The surface covered by this nanobody lies on a response regulator receiver protein from Salisediminibacterium. It runs along a helix near the start of the target's chain and spreads onto neighbouring loops, mixing nonpolar side chains with charged ones.

Target sequence: MTKRILVADDEQVLQMLIEDTLSDEGYDVTVVENGKRAKDMILDDSHRFDLVIVDYMMPELTGMEVIIAVKQTLSSPPPFLMLTARSLDSDASAYLDEGADGFMSKPFKPSDLVEKVADLL

Starting nanobody: QVQLVESGGGSVQPGGSLRLSCVVSGYTSSVFAVGWFRQVPGKGLEWVSGIYIEDDYTYYADSVKGRFTISQDNAKNTVYLQMNSLKPEDTAMYYCAALIVDYDEDKTIAYWGKGTQVTVSS

In silico complex, binder last:
Amino acid sequence: MTKRILVADDEQVLQMLIEDTLSDEGYDVTVVENGKRAKDMILDDSHRFDLVIVDYMMPELTGMEVIIAVKQTLSSPPPFLMLTARSLDSDASAYLDEGADGFMSKPFKPSDLVEKVADLL
Amino acid sequence: QVQLVESGGGSVQPGGSLRLSCVVSGYTSSVFAVGWFRQVPGKGLEWVSGIYIEDDYTYYADSVKGRFTISQDNAKNTVYLQMNSLKPEDTAMYYCAALIVDYDEDKTIAYWGKGTQVTVSS
Repeated sequence: MTKRILVADDEQVLQMLIEDTLSDEGYDVTVVENGKRAKDMILDDSHRFDLVIVDYMMPELTGMEVIIAVKQTLSSPPPFLMLTARSLDSDASAYLDEGADGFMSKPFKPSDLVEKVADLL
Repeated sequence: QVQLVESGGGSVQPGGSLRLSCVVSGYTSSVFAVGWFRQVPGKGLEWVSGIYIEDDYTYYADSVKGRFTISQDNAKNTVYLQMNSLKPEDTAMYYCAALIVDYDEDKTIAYWGKGTQVTVSS
């Protein structure tokens, strides 16, 4: 089965960069432009995602608000990779306490994105 | 205050070549990536190609793979799009866009150029 990835980010250029990078790796990528669309898509019974990549700051719902809402609703939520421009120099354990399954700083290298996505699948 | 200026457009016969340039000025040290997009009047914006600035990683829409090449010259703050084997369907206004990370707002922001026209016809 081809792995399915949801990408939620409100910047069209970044959406396309991520989508193209991950599609070149053979993933089935769906892109949404805000947190509400992301939440609705994840909770839609007709869709199942193996990984959700969310930007930290988005219109409607932030990335953390999406994670919280989904985890409160689903007993078996997909893993979440959070993208942020924040420079958090704390170790990786601090990010696990925020409810995300992984974390990646912007700007990022395509190879690092691919590696992180593979680790979370 | 990032500014982008495209150049290199023009008219060419099918099978011809053009090289577009995108000069990026302003906050160039914060540029994440540069992309090329195109628009035919009455249609939506179509992504063409992009380049990650730090590691020189390039990617292309399926419609242009093998025909177009994106590259950069960081000393000139310029991104190029070499367009070979041009077809009439490549006729469009071509725009470059630069992705900038806004660390204060935790946002990624795109800045766009004004566009340069490419026309492929007999």

All structures and binding effects here come from computation, not experiment. Each variant makes one swap in the binder and is compared with the parent, meaning the best design so far.

## Tyr52 to Arg

Q: The binder's Tyr52, in the CDR2 loop, rests against target Leu17 and Pro110 and hydrogen-bonds to Thr21. Does swapping it to Arg enhance predicted affinity over the parent?

A: No, predicted affinity is diminished. Arg52 gives up those contacts and lies against target Lys109 instead. A flexible, positive side chain is probably a poor substitute for a ring that covers nonpolar surface while its hydroxyl reaches a polar partner.

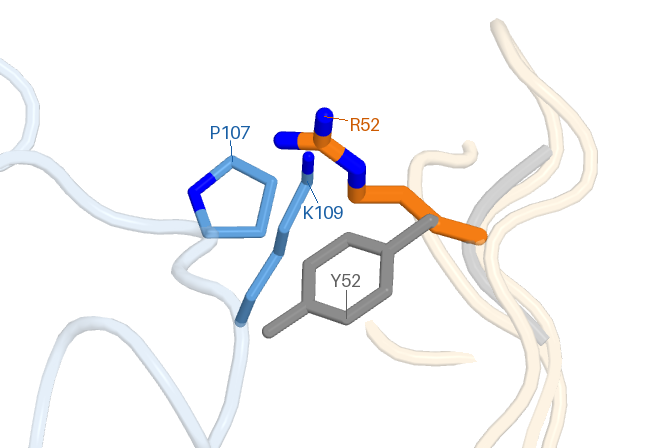
Tyr52 to Arg near target Pro107 and Lys109, with the parent laid onto the new pose, the old side chain gray, the new one orange and target residues blue. Here and below, any dashes link polar atoms that lie close in one sampled model; a bond that most other predictions lack is treated as absent in the text.

## Phe32 to Leu

Q: The binder's Phe32, in CDR1, touches target Leu14, Pro107 and Phe108. True or false: swapping it to Leu weakens predicted binding?

A: True, modelled binding becomes weaker. Leu32 keeps target Pro107 and Phe108 but loses Leu14. The smaller side chain seems unable to span the patch, and contacts gained elsewhere do not make up for it.

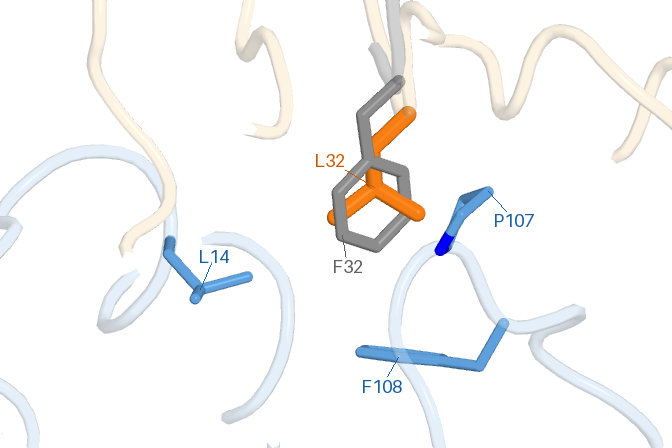
Phe32 to Leu, with target Leu14, Pro107 and Phe108.

## Asp55 to Val

Q: The binder's Asp55, in CDR2, lies against target Lys109. My colleague thinks swapping it to Val gives poorer binding than the parent. What is your opinion?

A: It is predicted to bind more strongly, and this variant becomes the parent. Val55 keeps target Lys109 and adds Pro110, while binder Trp47 gains contact with target Leu17 and a hydrogen bond to Asp20. Valine plausibly suits the proline ring and the lysine's hydrocarbon stem better than a carboxylate does.

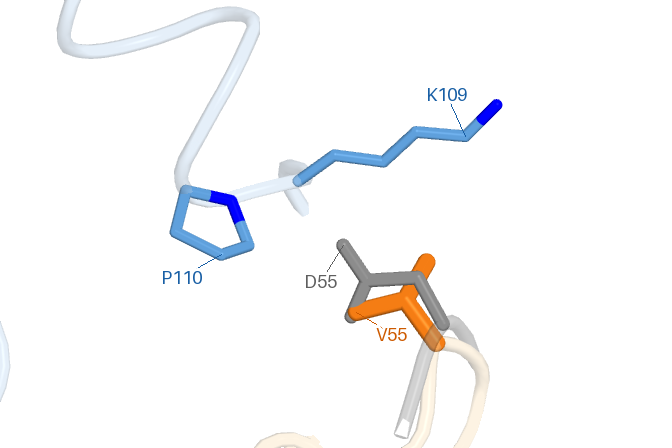
Asp55 to Val, with target Lys109 and Pro110.

## Ile109 to Lys

Q: The binder's Ile109, in CDR3, only grazes target Glu11. Is the Lys variant better, worse or the same as the parent for binding?

A: Far worse, by prediction. Lys109 also just brushes Glu11, despite their opposite charges. Binder Trp47 loses its hold on target Leu17 and its bond to Asp20, and binder Tyr59 leaves target Asp24. The local contacts do not explain so large a drop; isoleucine may support the loop's shape.

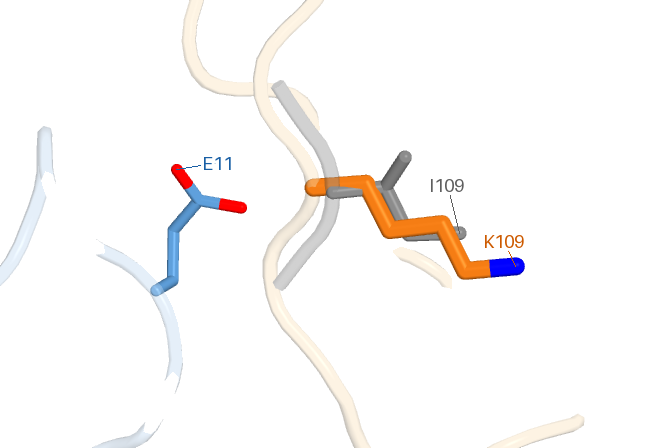
Ile109 to Lys, with target Glu11.

## Ser30 to Asn

Q: The binder's Ser30, in CDR1, has no lasting contact with the target. Does the Asn variant show enhanced affinity over the parent?

A: No, computed affinity is diminished. Asn30 finds no lasting partner either, and the contacts offer no explanation for the decline.

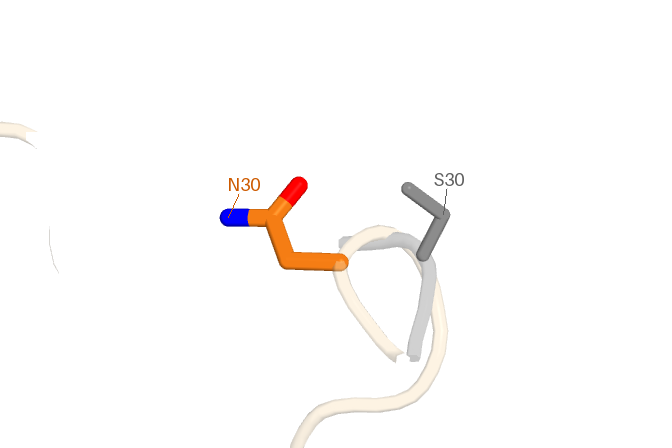
Ser30 to Asn, with no target residue near enough to draw.

## Asp106 to Thr

Q: The binder's Asp106, in CDR3, touches target Tyr56, Met57, Thr84, Ala85 and Arg86. It hydrogen-bonds to Thr84 and the Ala85 backbone, close to the like charge of the target's own Asp55. True or false: swapping it to Thr makes a weaker binder?

A: True, predicted binding is much weaker. Thr106 retains only target Arg86, and binder Trp47 and Tyr59 lose contacts too. In this parent, giving up the aspartate's packing and hydrogen bonds probably costs more than relief from charge repulsion returns.

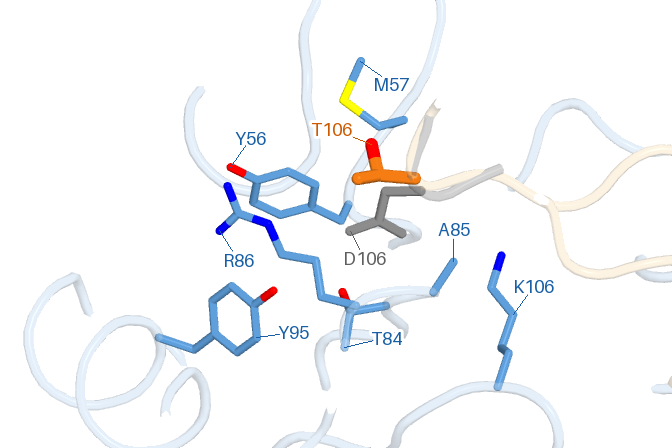
Asp106 to Thr, with target residues including Tyr56, Met57, Thr84, Ala85 and Arg86.

## Phe32 to Tyr

Q: The binder's Phe32 sits against target Leu14, Pro107 and Phe108. Is it true, as my colleague thinks, that the Tyr variant binds more poorly than the parent?

A: Yes, the prediction agrees, and by a wide margin. Tyr32 touches only target Pro107, and hydrogen bonds from binder Trp47 and Tyr52 to target Asp20 and Thr21 disappear. The added hydroxyl may fit badly in this nonpolar spot and displace the ring.

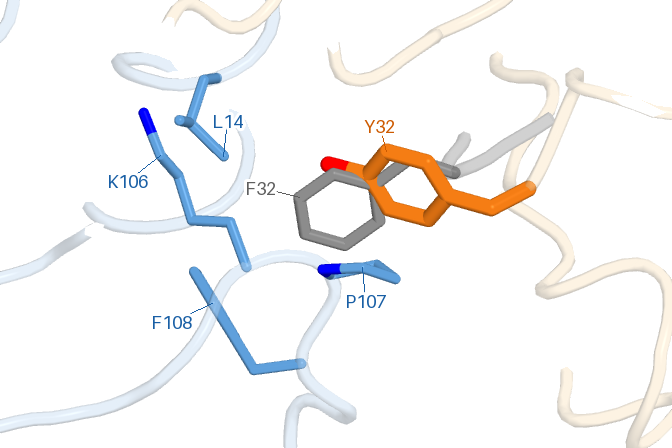
Phe32 to Tyr, with target Leu14, Lys106, Pro107 and Phe108.

## Phe32 to Arg

Q: Suppose the binder's Phe32, still against target Leu14, Pro107 and Phe108, is swapped to Arg. Is that better, worse or the same for binding?

A: Far worse in the model. The variant settles into no reliable position on the target, so its contacts cannot be described. Placing a charge on a nonpolar patch is a likely cause.

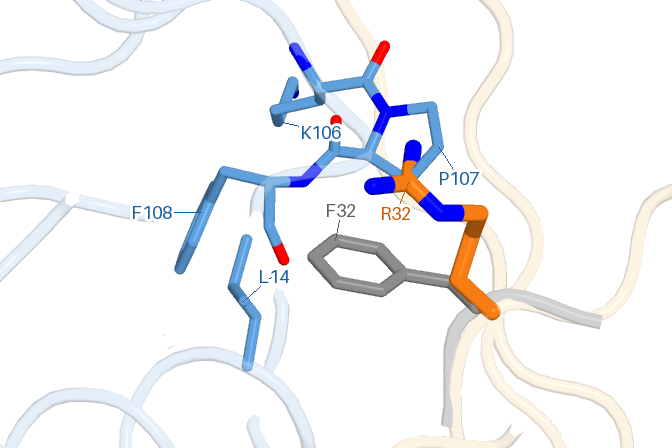
Phe32 to Arg, laid onto the parent's pose, with target Leu14, Lys106, Pro107 and Phe108.

## Ala110 to Gln

Q: The binder's Ala110, in CDR3, hydrogen-bonds through its backbone to target Glu11. Does swapping it to Gln enhance affinity over the parent?

A: Yes, predicted affinity is enhanced, and the swap is carried forward. Gln110 lies against target Glu11 and Val13, hydrogen-bonding to Gln12 and to the backbones of Gln12 and Val13. Binder Thr108 also gains a bond to target Glu11, though some other CDR3 packing is lost. The amide likely suits the start of this helix, where backbone groups lack their usual helical partners.

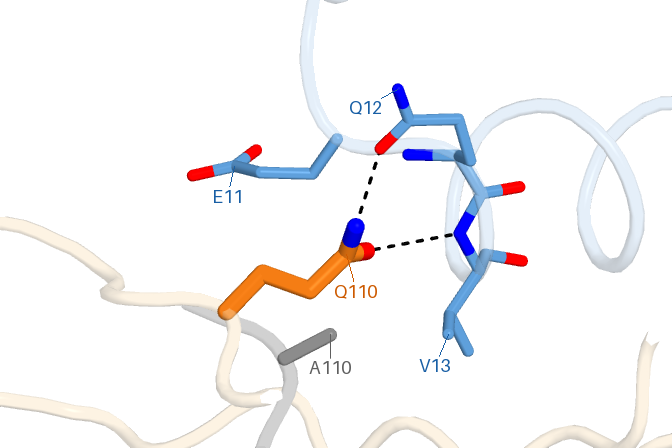
Ala110 to Gln, with target Glu11, Gln12 and Val13.

## Val101 to Glu

Q: The binder's Val101, in CDR3, leans on target Pro107. True or false: swapping it to Glu weakens binding?

A: True, binding is expected to be far weaker. Glu101 leaves the proline for target Ala85, and binder Thr108 loses its bond to target Glu11. A small nonpolar side chain probably fits here better than a carboxylate, which forms no salt bridge to repay the cost of shedding water.

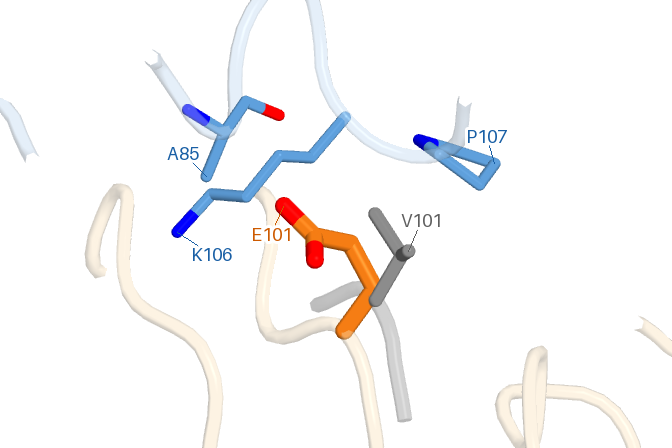
Val101 to Glu, with target Ala85, Lys106 and Pro107.

## Phe32 to Leu in a different parent

Q: The binder's Phe32 now touches target Lys106 as well as Leu14, Pro107 and Phe108. My colleague expects the Leu variant to bind more poorly than this parent. Do you agree?

A: Yes, it is predicted to bind far more poorly. Leu32 holds target Lys106 and Pro107 but loses Leu14 and Phe108. As before, leucine appears too small to bridge helix and loop.

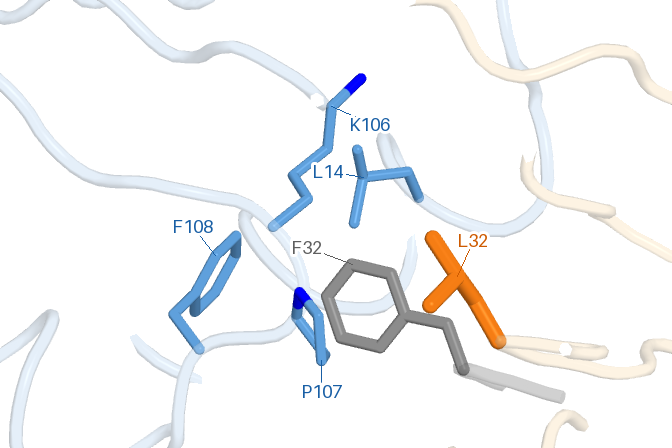
Phe32 to Leu, with target Leu14, Lys106, Pro107 and Phe108.

## Glu105 to Asp

Q: The binder's Glu105, in CDR3, makes no consistent contact with the target. Can you tell me whether the Asp variant binds better, worse or the same?

A: About the same, as computed, so the parent stays. Asp105 also has no regular partner. Shortening a side chain outside the interface while keeping its charge presumably changes little.

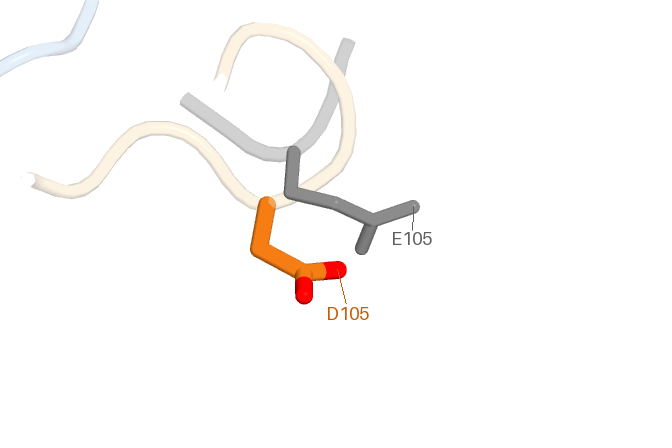
Glu105 to Asp, with no target residue near enough to draw.

## Leu99 to Ile

Q: The binder's Leu99, in CDR3, meets target Glu11 and Leu14. Does the Ile variant show enhanced affinity over the parent?

A: Yes, modelled affinity is enhanced, making this the new parent. Ile99 keeps those contacts and adds target Val13, which binder Gln110 stops leaning on. Binder Tyr52 also reaches target Phe108. Branching nearer the backbone may fit the helix surface more closely.

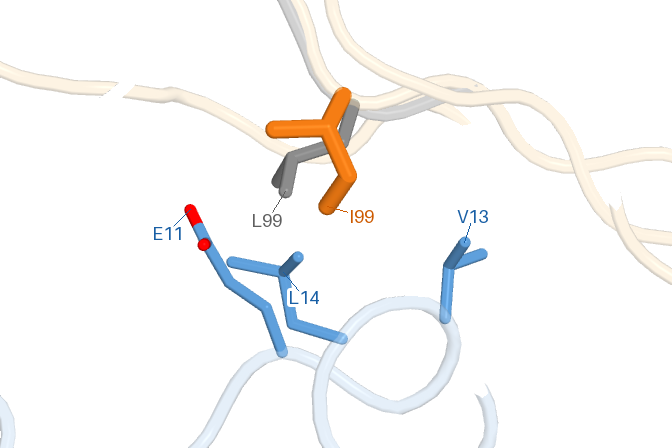
Leu99 to Ile, with target Glu11, Val13 and Leu14.

## Asp106 to Val

Q: In this parent, the binder's Asp106 touches only target Arg86. True or false: swapping it to Val makes a weaker binder?

A: False; predicted binding barely shifts, and Asp stays. Val106 rests against target Ala85 and Arg86. The aspartate here lacks the hydrogen bonds it has in the parent of the Thr variant, so there may simply be less to lose.

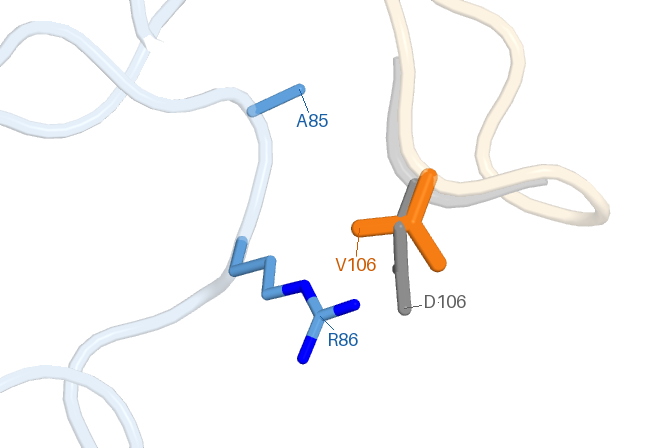
Asp106 to Val, with target Ala85 and Arg86.

## Gln110 to Ala

Q: The binder's Gln110 touches target Glu11 and hydrogen-bonds to Gln12 and the backbones of Gln12 and Val13. Is my colleague correct that swapping it back to Ala gives poorer binding?

A: Yes, predicted binding is much poorer. Ala110 touches target Glu11 and Val13 and regains its backbone bond to Glu11, but the glutamine's bonds vanish, as does the bond from binder Trp47 to target Asp20. This supports the idea that the amide anchors the binder at the helix tip.

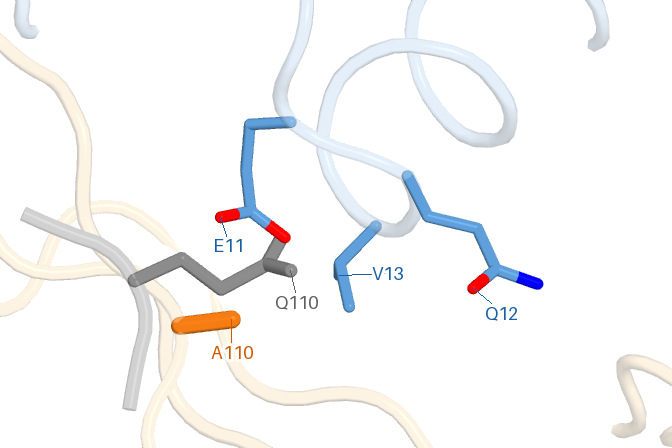
Gln110 to Ala, with target Glu11, Gln12 and Val13.

## Tyr57 to Val

Q: The binder's Tyr57, in CDR2, rests on target Pro110. Is the Val variant better, worse or the same as the parent for binding?

A: Better, by prediction, and it becomes the parent. Val57 touches the same proline and no other contact changes, so the contacts leave the gain unexplained. A large ring appears unnecessary here.

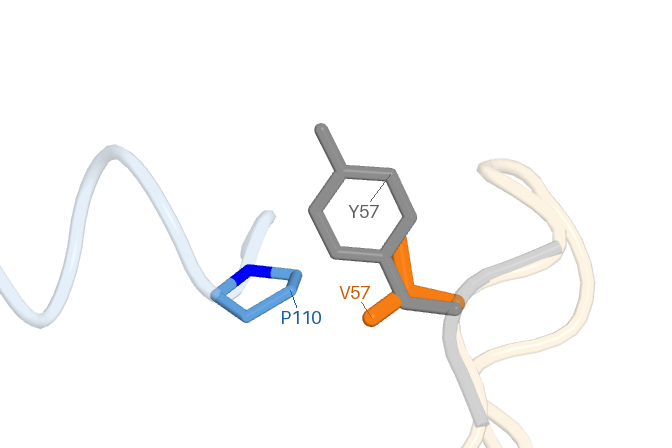
Tyr57 to Val, with target Pro110.

## Tyr52 to Asn

Q: The binder's Tyr52 now covers target Leu17, Phe108 and Pro110 and hydrogen-bonds to Thr21 and the Leu17 backbone. Does the Asn variant show enhanced affinity?

A: No, expected affinity is diminished. Asn52 makes only a hydrogen bond to the backbone of target Phe108, and neighbouring binder residues lose contacts. Like arginine, asparagine seems unable to replace tyrosine's combination of broad ring and hydroxyl.

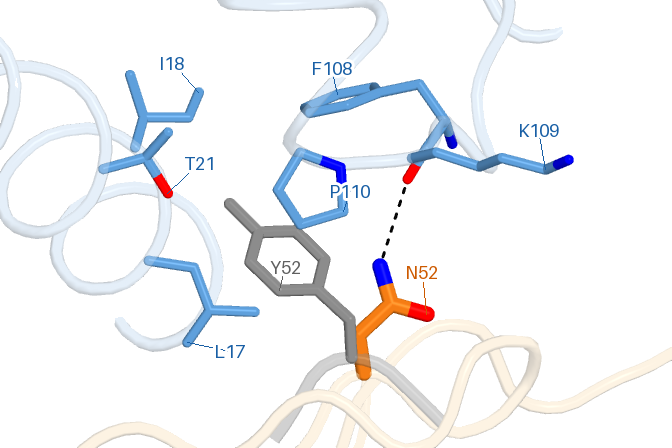
Tyr52 to Asn, with target residues including Leu17, Thr21, Phe108 and Pro110.

## What this target wants

The best design carries Asp55 to Val, Tyr57 to Val, Leu99 to Ile and Ala110 to Gln, and is predicted to bind far better than the starting nanobody.

Final sequence: QVQLVESGGGSVQPGGSLRLSCVVSGYTSSVFAVGWFRQVPGKGLEWVSGIYIEVDVTYYADSVKGRFTISQDNAKNTVYLQMNSLKPEDTAMYYCAAIIVDYDEDKTIQYWGKGTQVTVSS

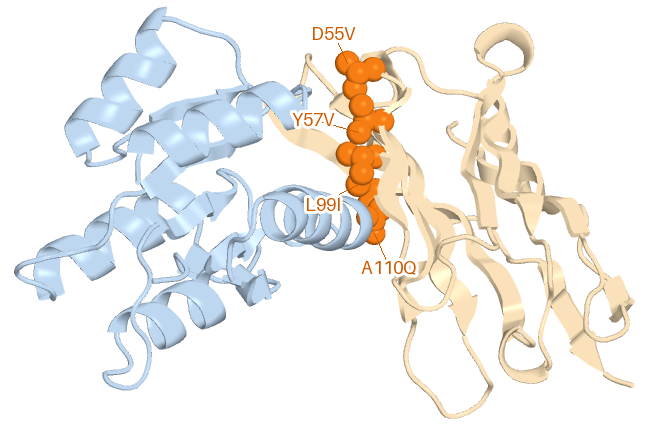
The whole final complex, with the target pale blue, the binder pale orange and side chains that differ from the start as orange spheres.

The predictions favor aromatic side chains that bridge the target's first helix and the stretch around its Phe108: Phe at binder position 32 and Tyr at 52. Around them, they favor compact nonpolar residues, with Val at 55 and 57 against target Pro110, Val at 101 against target Pro107, and Ile at 99 against target Val13 and Leu14.

At the tip of the helix they favor Gln at binder position 110, which hydrogen-bonds to the target backbone. Binder Phe37, Trp47, Tyr59, Thr108 and Trp112 also line the modelled interface, although no variant tests them. Binder Asp106 ends in a salt bridge with target Arg86; Val is comparable there in one parent, while Thr fares far worse in another.

The predictions argue against Leu, Tyr or Arg at binder position 32, Arg or Asn at 52, Glu at 101 and Ala at 110. They also disfavor Asn at 30 and Lys at 109, so a position with little target contact is not necessarily free to change.